# Designing a minibinder for a Vibrio cholerae EAL domain-containing protein

A phenylalanine on a target helix is the landmark of this binding site, with side chains from the binder's first helix and first strand gathered around it. The target is an EAL domain-containing protein from Vibrio cholerae, and the binder is an 88-residue miniprotein.

Target sequence: MLKNISFFRLQPIVKISNGKVLNYGHEVLVNLSHIKSDELEDYFSNLSLFHYRNLFKLQLSLFSRFDGHFFINAPVEIFLSDFKFDTLFLNAKSNIKNNISIEIQDADVLLTLSDVDLSIVRKKILMLQNHGVNVWLDDADDRFLGVAIYLSVHGIKIDKTIVWSVDDLSYISEAYSNVGVSVLAEGIESIFHFNKLIPANIYFAQGYFWPEIHLDLHGKLY

Starting binder sequence: MKKMTEEQREALVEDFEELVEENLTSEEDKVGMYYIADDVEQGEKDIKEIIEENKDKFEALGVAVEIAKVKKIYGTDDGLFFIEAKKI

The two are predicted to dock like this:
């Protein structure tokens, strides 16, 4: 059902550096013209691997042609499949290094994989990062420390429910920073959420505190 | 104008074979896929050539493959294609 993509939503990701809030990149989210935003997760959970692969290839190919740093979502299943990341790099027109990062959107699945399957994912993450494409775990918490170390991921994203409910996030941020893994806080919707970050030494954030922008299917802002 | 490499052509043929299989297992009359080519004019020529070269194989399965939409990517010479498989 990919013919129903209407536009992309670009959600800003910021970096906090030396007391300044800087644009770091955007998370790319797909919008479908006939599906309500609160129904999108269920829709994508039922897509075939063929359509997921085509959507993932489309986003990589399209956004690698633009200036900026774009975070593209991928399910663990893409990493376990015969998807050929090398074809993306062979066909790239732009500098994909520092241009594309990948978020593993269903990181909980990683906690359930066999050792063999986890090693397959690790090999592909290492290959991607060797080419300058960083990999992040989405919706992570302290349970993911071991798998993040093993997979050598660049960073993790802390789900909004944890950001909202925990007063001192430093136990997560210190654990990951001690092993060289970046931490991003999701769901920053107010100054009160934002003010939790500095005391915890969390330097990446996203949320409705920074307005998203829309991009149509052929790359025009509207 | 940049022609597709042989590796890119083989990859696109594999994508068309999978698209045809998706159409055959779907209750819908048509199934589509997106494809981006580095030069919209050359890309259209290459894609049409690949479709024609494989036409007999697809028609033997009861499926036609065609370019349904093409549009230039904003600010570039590149093309965004929507390619459909349709039951015949």
């Amino acid at each position: 059902m990919l013919k129903n993509i209407s536009f992309f939503r670009l959600q800003p990701i910021v970096k906090i550096s030396n007391g300044k809030v800087l644009n770091y990149g955007h998370e790319v989210l797909v919008n479908l013209s006939h599906i309500k935003s609160d129904e999108l997760e269920d829709y994508f959970s039922n897509l075939s691997l063929f359509h997921y692969r085509n959507l993932f290839k489309l986003q990589l190919s399209l956004f690698s042609r633009f200036d900026g740093h774009f975070f593209i979502n991928a399910p663990v299943e893409i990493f376990l499949s015969d998807f050929k990341f090398d074809t993306l790099f062979l066909n790239a027109k732009s500098n994909i290094k520092n241009n594309i990062s990948i978020e593993i959107q269903d990181a909980d699945v990683l906690l359930t994989l066999s050792d063999v399957d986890l090693s397959i994912v690790r090999k592909k993450i290492l290959m991607l990062q060797n080419h300058g494409v960083n990999v992040w775990l989405d919706d992570a918490d302290d349970r993911f420390l071991g798998v993040a170390i093993y997979l050598s991921v660049h960073g993790i994203k802390i789900d909004k429910t944890i950001v909202w409910s925990v007063d001192d996030l430093s136990y997560i941020s210190e654990a990951y920073s001690n092993v060289g893994v970046s931490v991003l806080a999701e769901g920053i919707e107010s100054i009160f959420h934002f003010n939790k970050l500095i005391p915890a030494n969390i330097y990446f954030a996203q949320g409705y505190f920074w307005p998203e922008i829309h991009l149509d299917l052929h790359g025009k802002l509207y | 104008m940049k022609k597709m490499t042989e590796e890119q052509r083989e990859a696109l043929v594999e994508d068309f074979e999978e698209l045809v299989e998706e159409n055959l297992t779907s209750e819908e009359d048509k199934v589509g896929m997106y494809y981006i080519a580095d030069d919209v004019e050359q890309g259209e020529k290459d894609i049409k050539e690949i479709i024609e070269e494989n036409k007999d194989k697809f028609e033997a399965l009861g499926v036609a493959v065609e370019i349904a939409k093409v549009k230039k990517i904003y600010g570039t010479d590149d093309g965004l294609f929507f390619i459909e498989a349709k039951k015949i």

All structures and binding effects described here are computed, and only experiments could confirm them. Each mutant is made from the current lead, the best design so far, and compared with it.

## 1. E14D/I36Y

The binder's Glu14, in helix 1, grazes target Lys84, while Ile36, in strand 1, rests against target Leu58, Ser61, Leu62 and Arg65. What happens when they become aspartate and tyrosine?

Prediction: Computed binding goes down sharply, and the mutant cannot be placed reliably on the target. Tyrosine may be too bulky for position 36, though its effect cannot be separated from that of E14D.

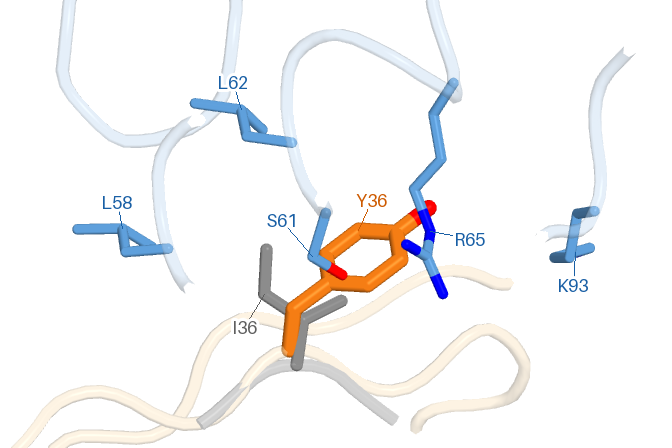
I36Y, overlaid on the earlier design's pose, near target Leu58, Ser61, Leu62, Arg65 and Lys93, with the old side chain gray, the new one orange and target residues blue. Each close-up shows one of several predicted models, with close polar atoms joined by dashes; the discussion ignores those that don't recur across predictions.

## 2. Y74Q

Tyr74, in a binder loop, forms a backbone-to-backbone hydrogen bond with target His218 and leans on Lys220. How does glutamine compare?

Prediction: Y74Q is predicted to weaken binding. Gln74 keeps both contacts, though binder Ile36 loses touch with target Arg65. The aromatic ring may offer the lysine a broader packing surface.

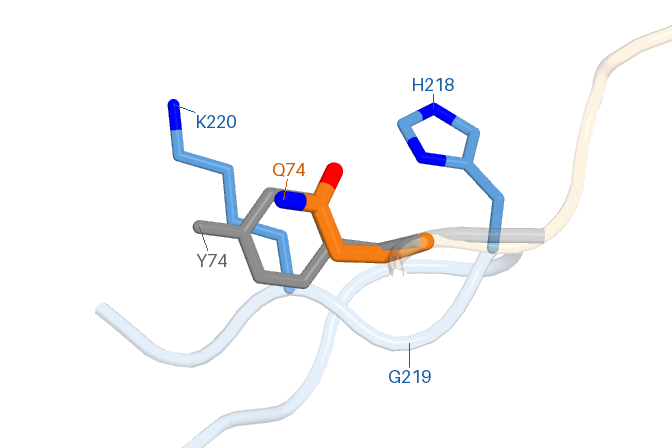
Y74Q beside target His218, Gly219 and Lys220.

## 3. D38Y/I73F

In the binder's loops, Asp38 forms a salt bridge with target Arg65, and Ile73 touches target Leu62 and Phe66. What if they become tyrosine and phenylalanine?

Prediction: This mutant is a poorer predicted binder. Tyr38 trades the salt bridge for packing against Arg65 and a hydrogen bond to the target's Ser61 backbone. Phe73 keeps Leu62 but leaves Phe66 for target residues 217 to 219. Helix 1 contacts also rearrange, breaking the salt bridge from binder Asp15 to target Lys57. Lost charge pairing may outweigh the new contacts.

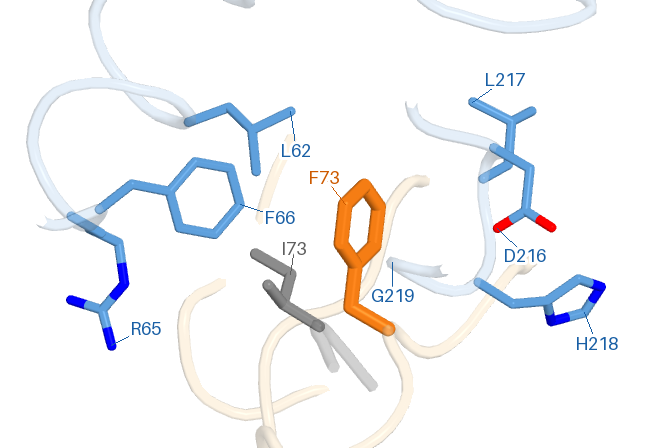
I73F among target Leu62, Phe66, Leu217, His218 and Gly219.

## 4. E7K/D78E

Binder Glu7, in helix 1, has no lasting target contact, whereas loop residue Asp78 forms salt bridges with target Arg65 and Lys93. What follows from reversing the first charge and lengthening the second side chain?

Prediction: Predicted affinity falls steeply, and no dependable bound structure emerges. The salt bridges may need aspartate's shorter reach, or lysine may be unwelcome near this largely basic site.

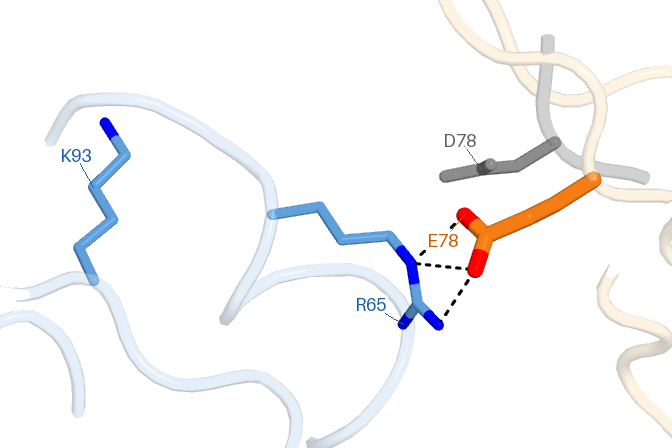
D78E with target Arg65 and Lys93.

## 5. K71L

Lys71, in the binder's strand 2, lies against target His218. What does an uncharged leucine do here?

Prediction: K71L is predicted to diminish binding. Leu71 reaches target Leu217 as well as His218, but binder Asp15 loses its salt bridge with Lys57, and binder Ile36 parts from Arg65. The local gain may come at the expense of the overall fit.

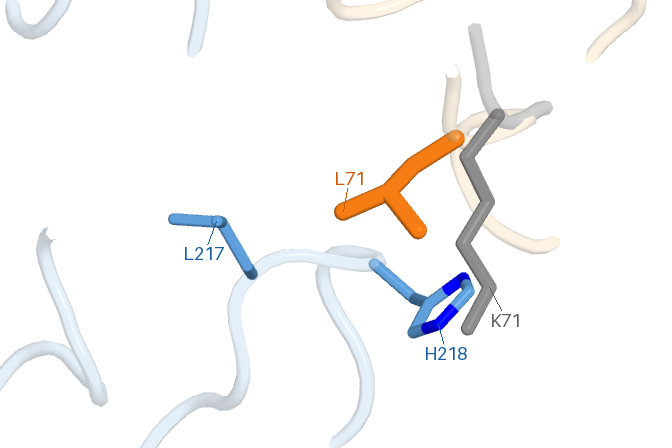
K71L next to target Leu217 and His218.

## 6. M33Q

The binder's Met33, in strand 1, sits against target Phe50, the landmark phenylalanine. How does glutamine, similar in length but polar, fare?

Prediction: Computed binding goes down substantially. Gln33 leaves Phe50 and only brushes target Asn54, while binder Glu22 loses its hydrogen bond to target Ser48. The ring probably favors methionine's flexible, nonpolar side chain over an amide.

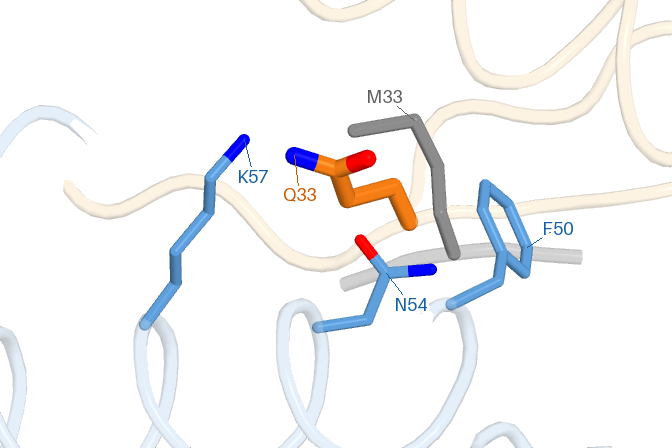
M33Q with target Phe50, Asn54 and Lys57.

## 7. Y34L

Binder Tyr34, in strand 1, contacts target Leu2, Ile5, Leu58 and Leu217. It hydrogen-bonds to the Leu2 backbone and, through its own backbone, to target Asn54. What changes with leucine?

Prediction: Predicted affinity stays about the same, and the starting design remains the current lead. Leu34 retains the Asn54 bond and the packing with Leu2 and Leu58, which may be enough. New contacts from binder Glu7 and Gln8 to target Leu90 could also offset the losses.

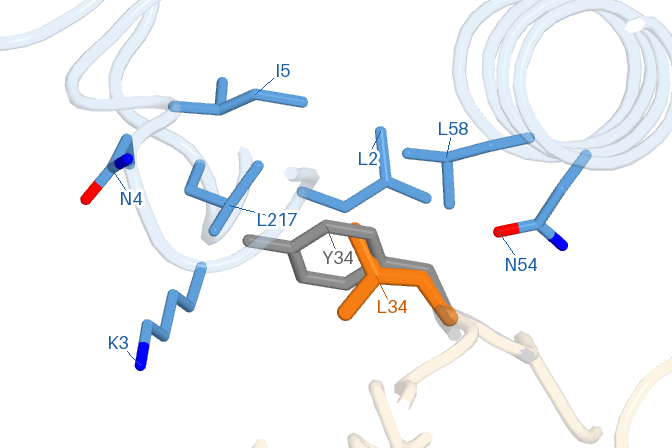
Y34L among target Leu2, Ile5, Asn54, Leu58 and Leu217.

## 8. F82Y

Phe82, in the binder's strand 3, rests on target Lys3. What is the effect of adding a hydroxyl to its ring?

Prediction: F82Y is predicted to strengthen binding, and this mutant becomes the current lead. Tyr82 keeps the packing and adds a hydrogen bond to the Lys3 backbone, a plausible source of the gain. Elsewhere, binder Glu7 and Gln8 engage target Leu90, and binder Tyr35 hydrogen-bonds to target Asn91.

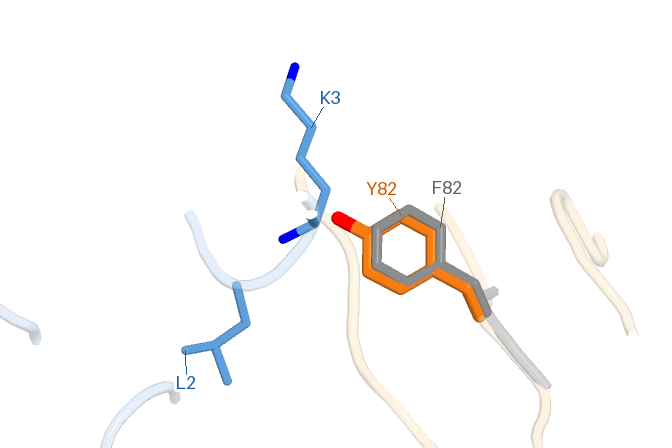
F82Y beside target Leu2 and Lys3.

## 9. M33W/Y82E

Binder Met33 touches target Phe50, and the newly added Tyr82 holds target Lys3. What if these strand residues become tryptophan and glutamate?

Prediction: The result is a much poorer predicted binder. Trp33 finds no stable partner, and Glu82 scarcely reaches Lys3. Binder Glu84 pairs with that lysine instead, but binder Lys30 brings a like charge near it. Lost packing at either substituted position could explain the drop.

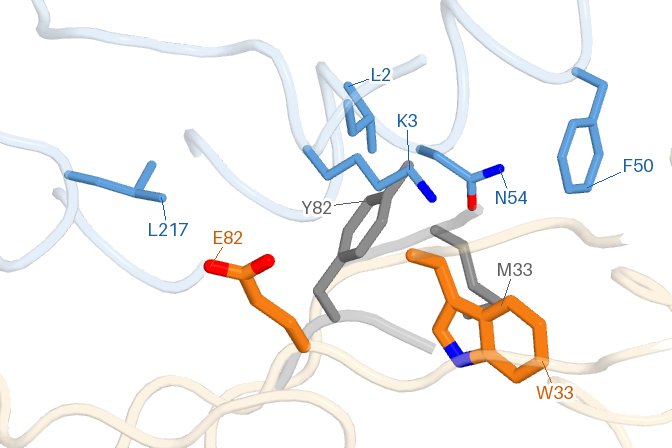
M33W/Y82E with target Leu2, Lys3, Phe50, Asn54 and Leu217.

## 10. I36V/D38E

In the current lead, strand residue Ile36 contacts target Leu58, Ser61, Leu62 and Arg65, and its backbone bonds to Asn91. Binder loop residue Asp38 pairs with Arg65. What comes of shortening the first and lengthening the second?

Prediction: Computed binding goes up, and both substitutions join F82Y in the current lead. Val36 gives up the two leucines but keeps its other contacts. Glu38 switches its salt bridge to target Lys93, and binder Asp78 settles against Arg65. The acidic loop residues may now fit this basic patch better, but neither substitution can be credited alone.

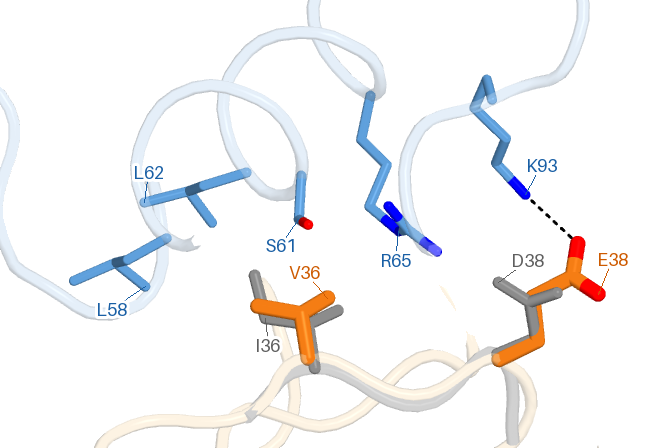
I36V/D38E with target Leu58, Ser61, Leu62, Arg65 and Lys93.

## 11. Q8A/E22P

In binder helix 1, Gln8 hydrogen-bonds to the target's Leu90 backbone, while Glu22 bonds to target Ser48 and touches Phe50. How do alanine and proline perform in their place?

Prediction: The pair is predicted to weaken binding greatly. Both hydrogen bonds vanish, Ala8 only skims target Asn91, and Pro22 makes no lasting contact. Neither new side chain can form hydrogen bonds, and proline may also distort the helix.

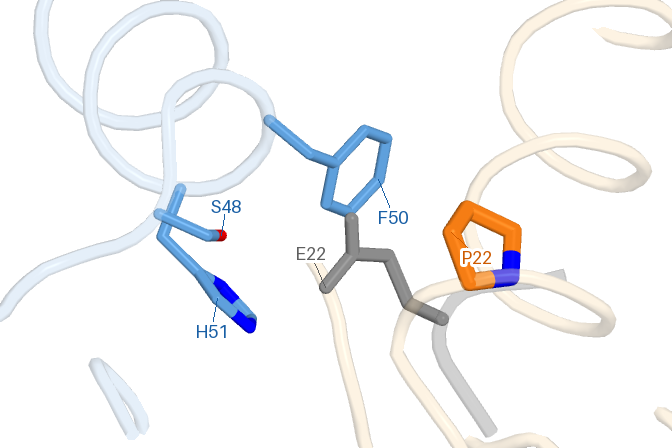
E22P near target Ser48, Phe50 and His51.

## 12. L80A

Leu80, in binder strand 3, meets target Leu217. What happens when it is trimmed to alanine?

Prediction: Predicted affinity falls sharply. Ala80 no longer reaches the target, and helix 1 loses its links to target Leu90 and Lys57, although binder Asn23 picks up Ser48 and Phe50. The hydrophobic leucine contact probably helps seat the whole binder.

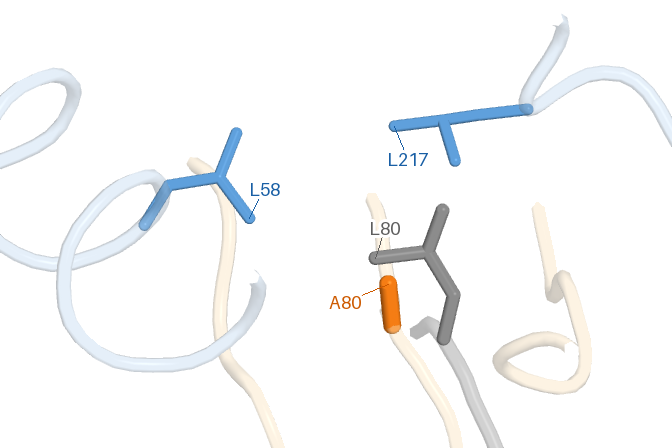
L80A with target Leu58 and Leu217.

## 13. L19K/Y74Q

Binder Leu19, in helix 1, presses on target Phe50, while loop residue Tyr74 lies along target His218, Gly219 and Lys220. What do lysine and glutamine do together?

Prediction: Computed binding goes down steeply, leaving no trustworthy model of the complex. Y74Q alone is unfavorable in the starting design, and placing a charge in the nonpolar packing around Phe50 may add to the cost.

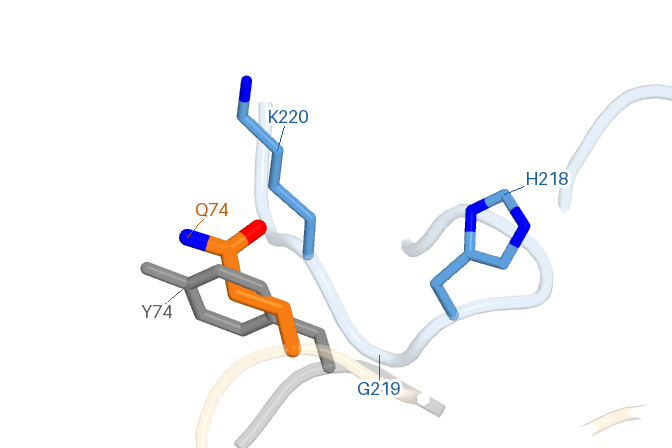
Y74Q alongside target His218, Gly219 and Lys220.

## 14. A37S

Ala37, in binder strand 1, makes only glancing contact with target Arg65. Does serine make a difference?

Prediction: Computed binding is essentially unchanged, and the substitution is not kept. Ser37 is just as marginal to the interface, so its hydroxyl apparently has little to engage.

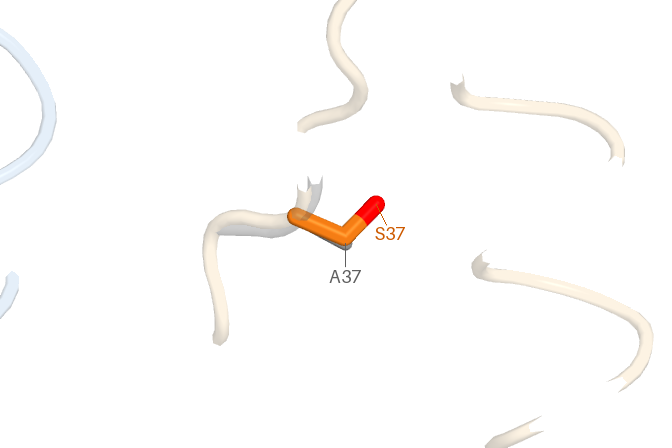
A37S, with no target residue close enough to draw.

## 15. D15M

Asp15, in binder helix 1, forms a salt bridge with target Lys57. What if methionine replaces it?

Prediction: D15M is predicted to diminish binding severely. Met15 hardly meets Lys57, and the binder's Glu7, Gln8 and Tyr35 lose interactions with target Leu90 and Asn91. The charge pair likely helps hold helix 1 in position.

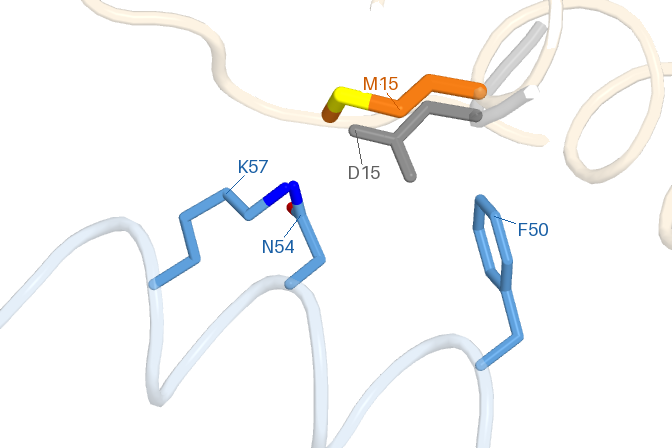
D15M with target Phe50, Asn54 and Lys57.

## 16. L19I

Binder Leu19 contacts target Phe50 from helix 1. How does its isomer, isoleucine, compare?

Prediction: This mutant is a far poorer predicted binder. Ile19 still touches Phe50, and binder Tyr34 regains target Leu217, so the contacts do not explain the loss. Branching closer to the backbone may suit the helix or the local packing less well.

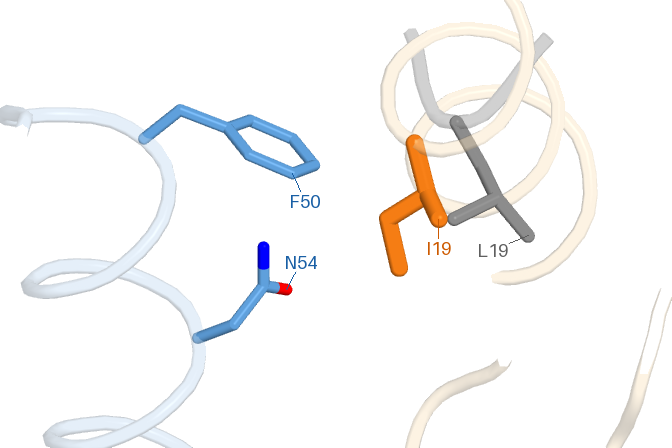
L19I beside target Phe50 and Asn54.

## What does this target want from a binder?

The best design overall carries I36V/D38E/F82Y. It is a far better predicted binder than the starting design, and its interface is modelled with confidence.

Final binder sequence: MKKMTEEQREALVEDFEELVEENLTSEEDKVGMYYVAEDVEQGEKDIKEIIEENKDKFEALGVAVEIAKVKKIYGTDDGLFYIEAKKI

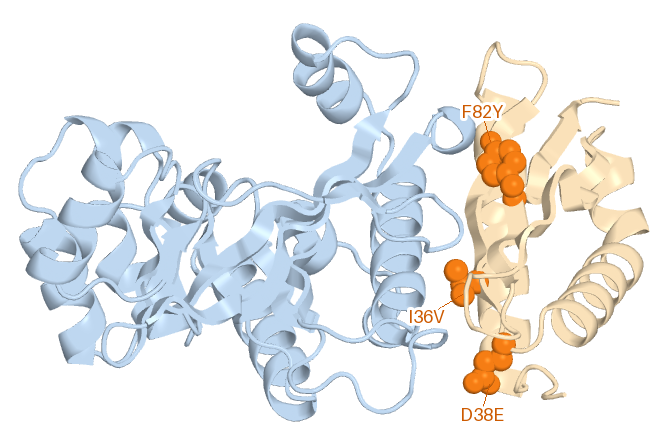
The final complex, with the target pale blue, the binder pale orange and the side chains of I36V/D38E/F82Y as orange spheres.

The predictions favor well-fitted nonpolar side chains: binder Leu19 and Met33 against target Phe50, and binder Leu80 against target Leu217. They also favor acids facing the target's basic residues, with Asp15 at Lys57, Glu18 at Arg53, Glu38 at Lys93, and Asp78 between Arg65 and Lys93.

Elsewhere on the binder, valine at 36 is favored in combination with glutamate at 38. Tyrosine is preferred at 74 and 82, although Tyr82 is not among the final model's steady contacts. Position 34 tolerates leucine, and position 37 tolerates serine.

The predictions argue against removing the charge at 15, shrinking Leu80, putting leucine at 71, or placing glutamine at 33 or 74. Large aromatics at 33, 36, 38 and 73, and proline at 22, are suspect too, but appear only in double mutants. Around target Phe50, even a swap as conservative as L19I is best avoided.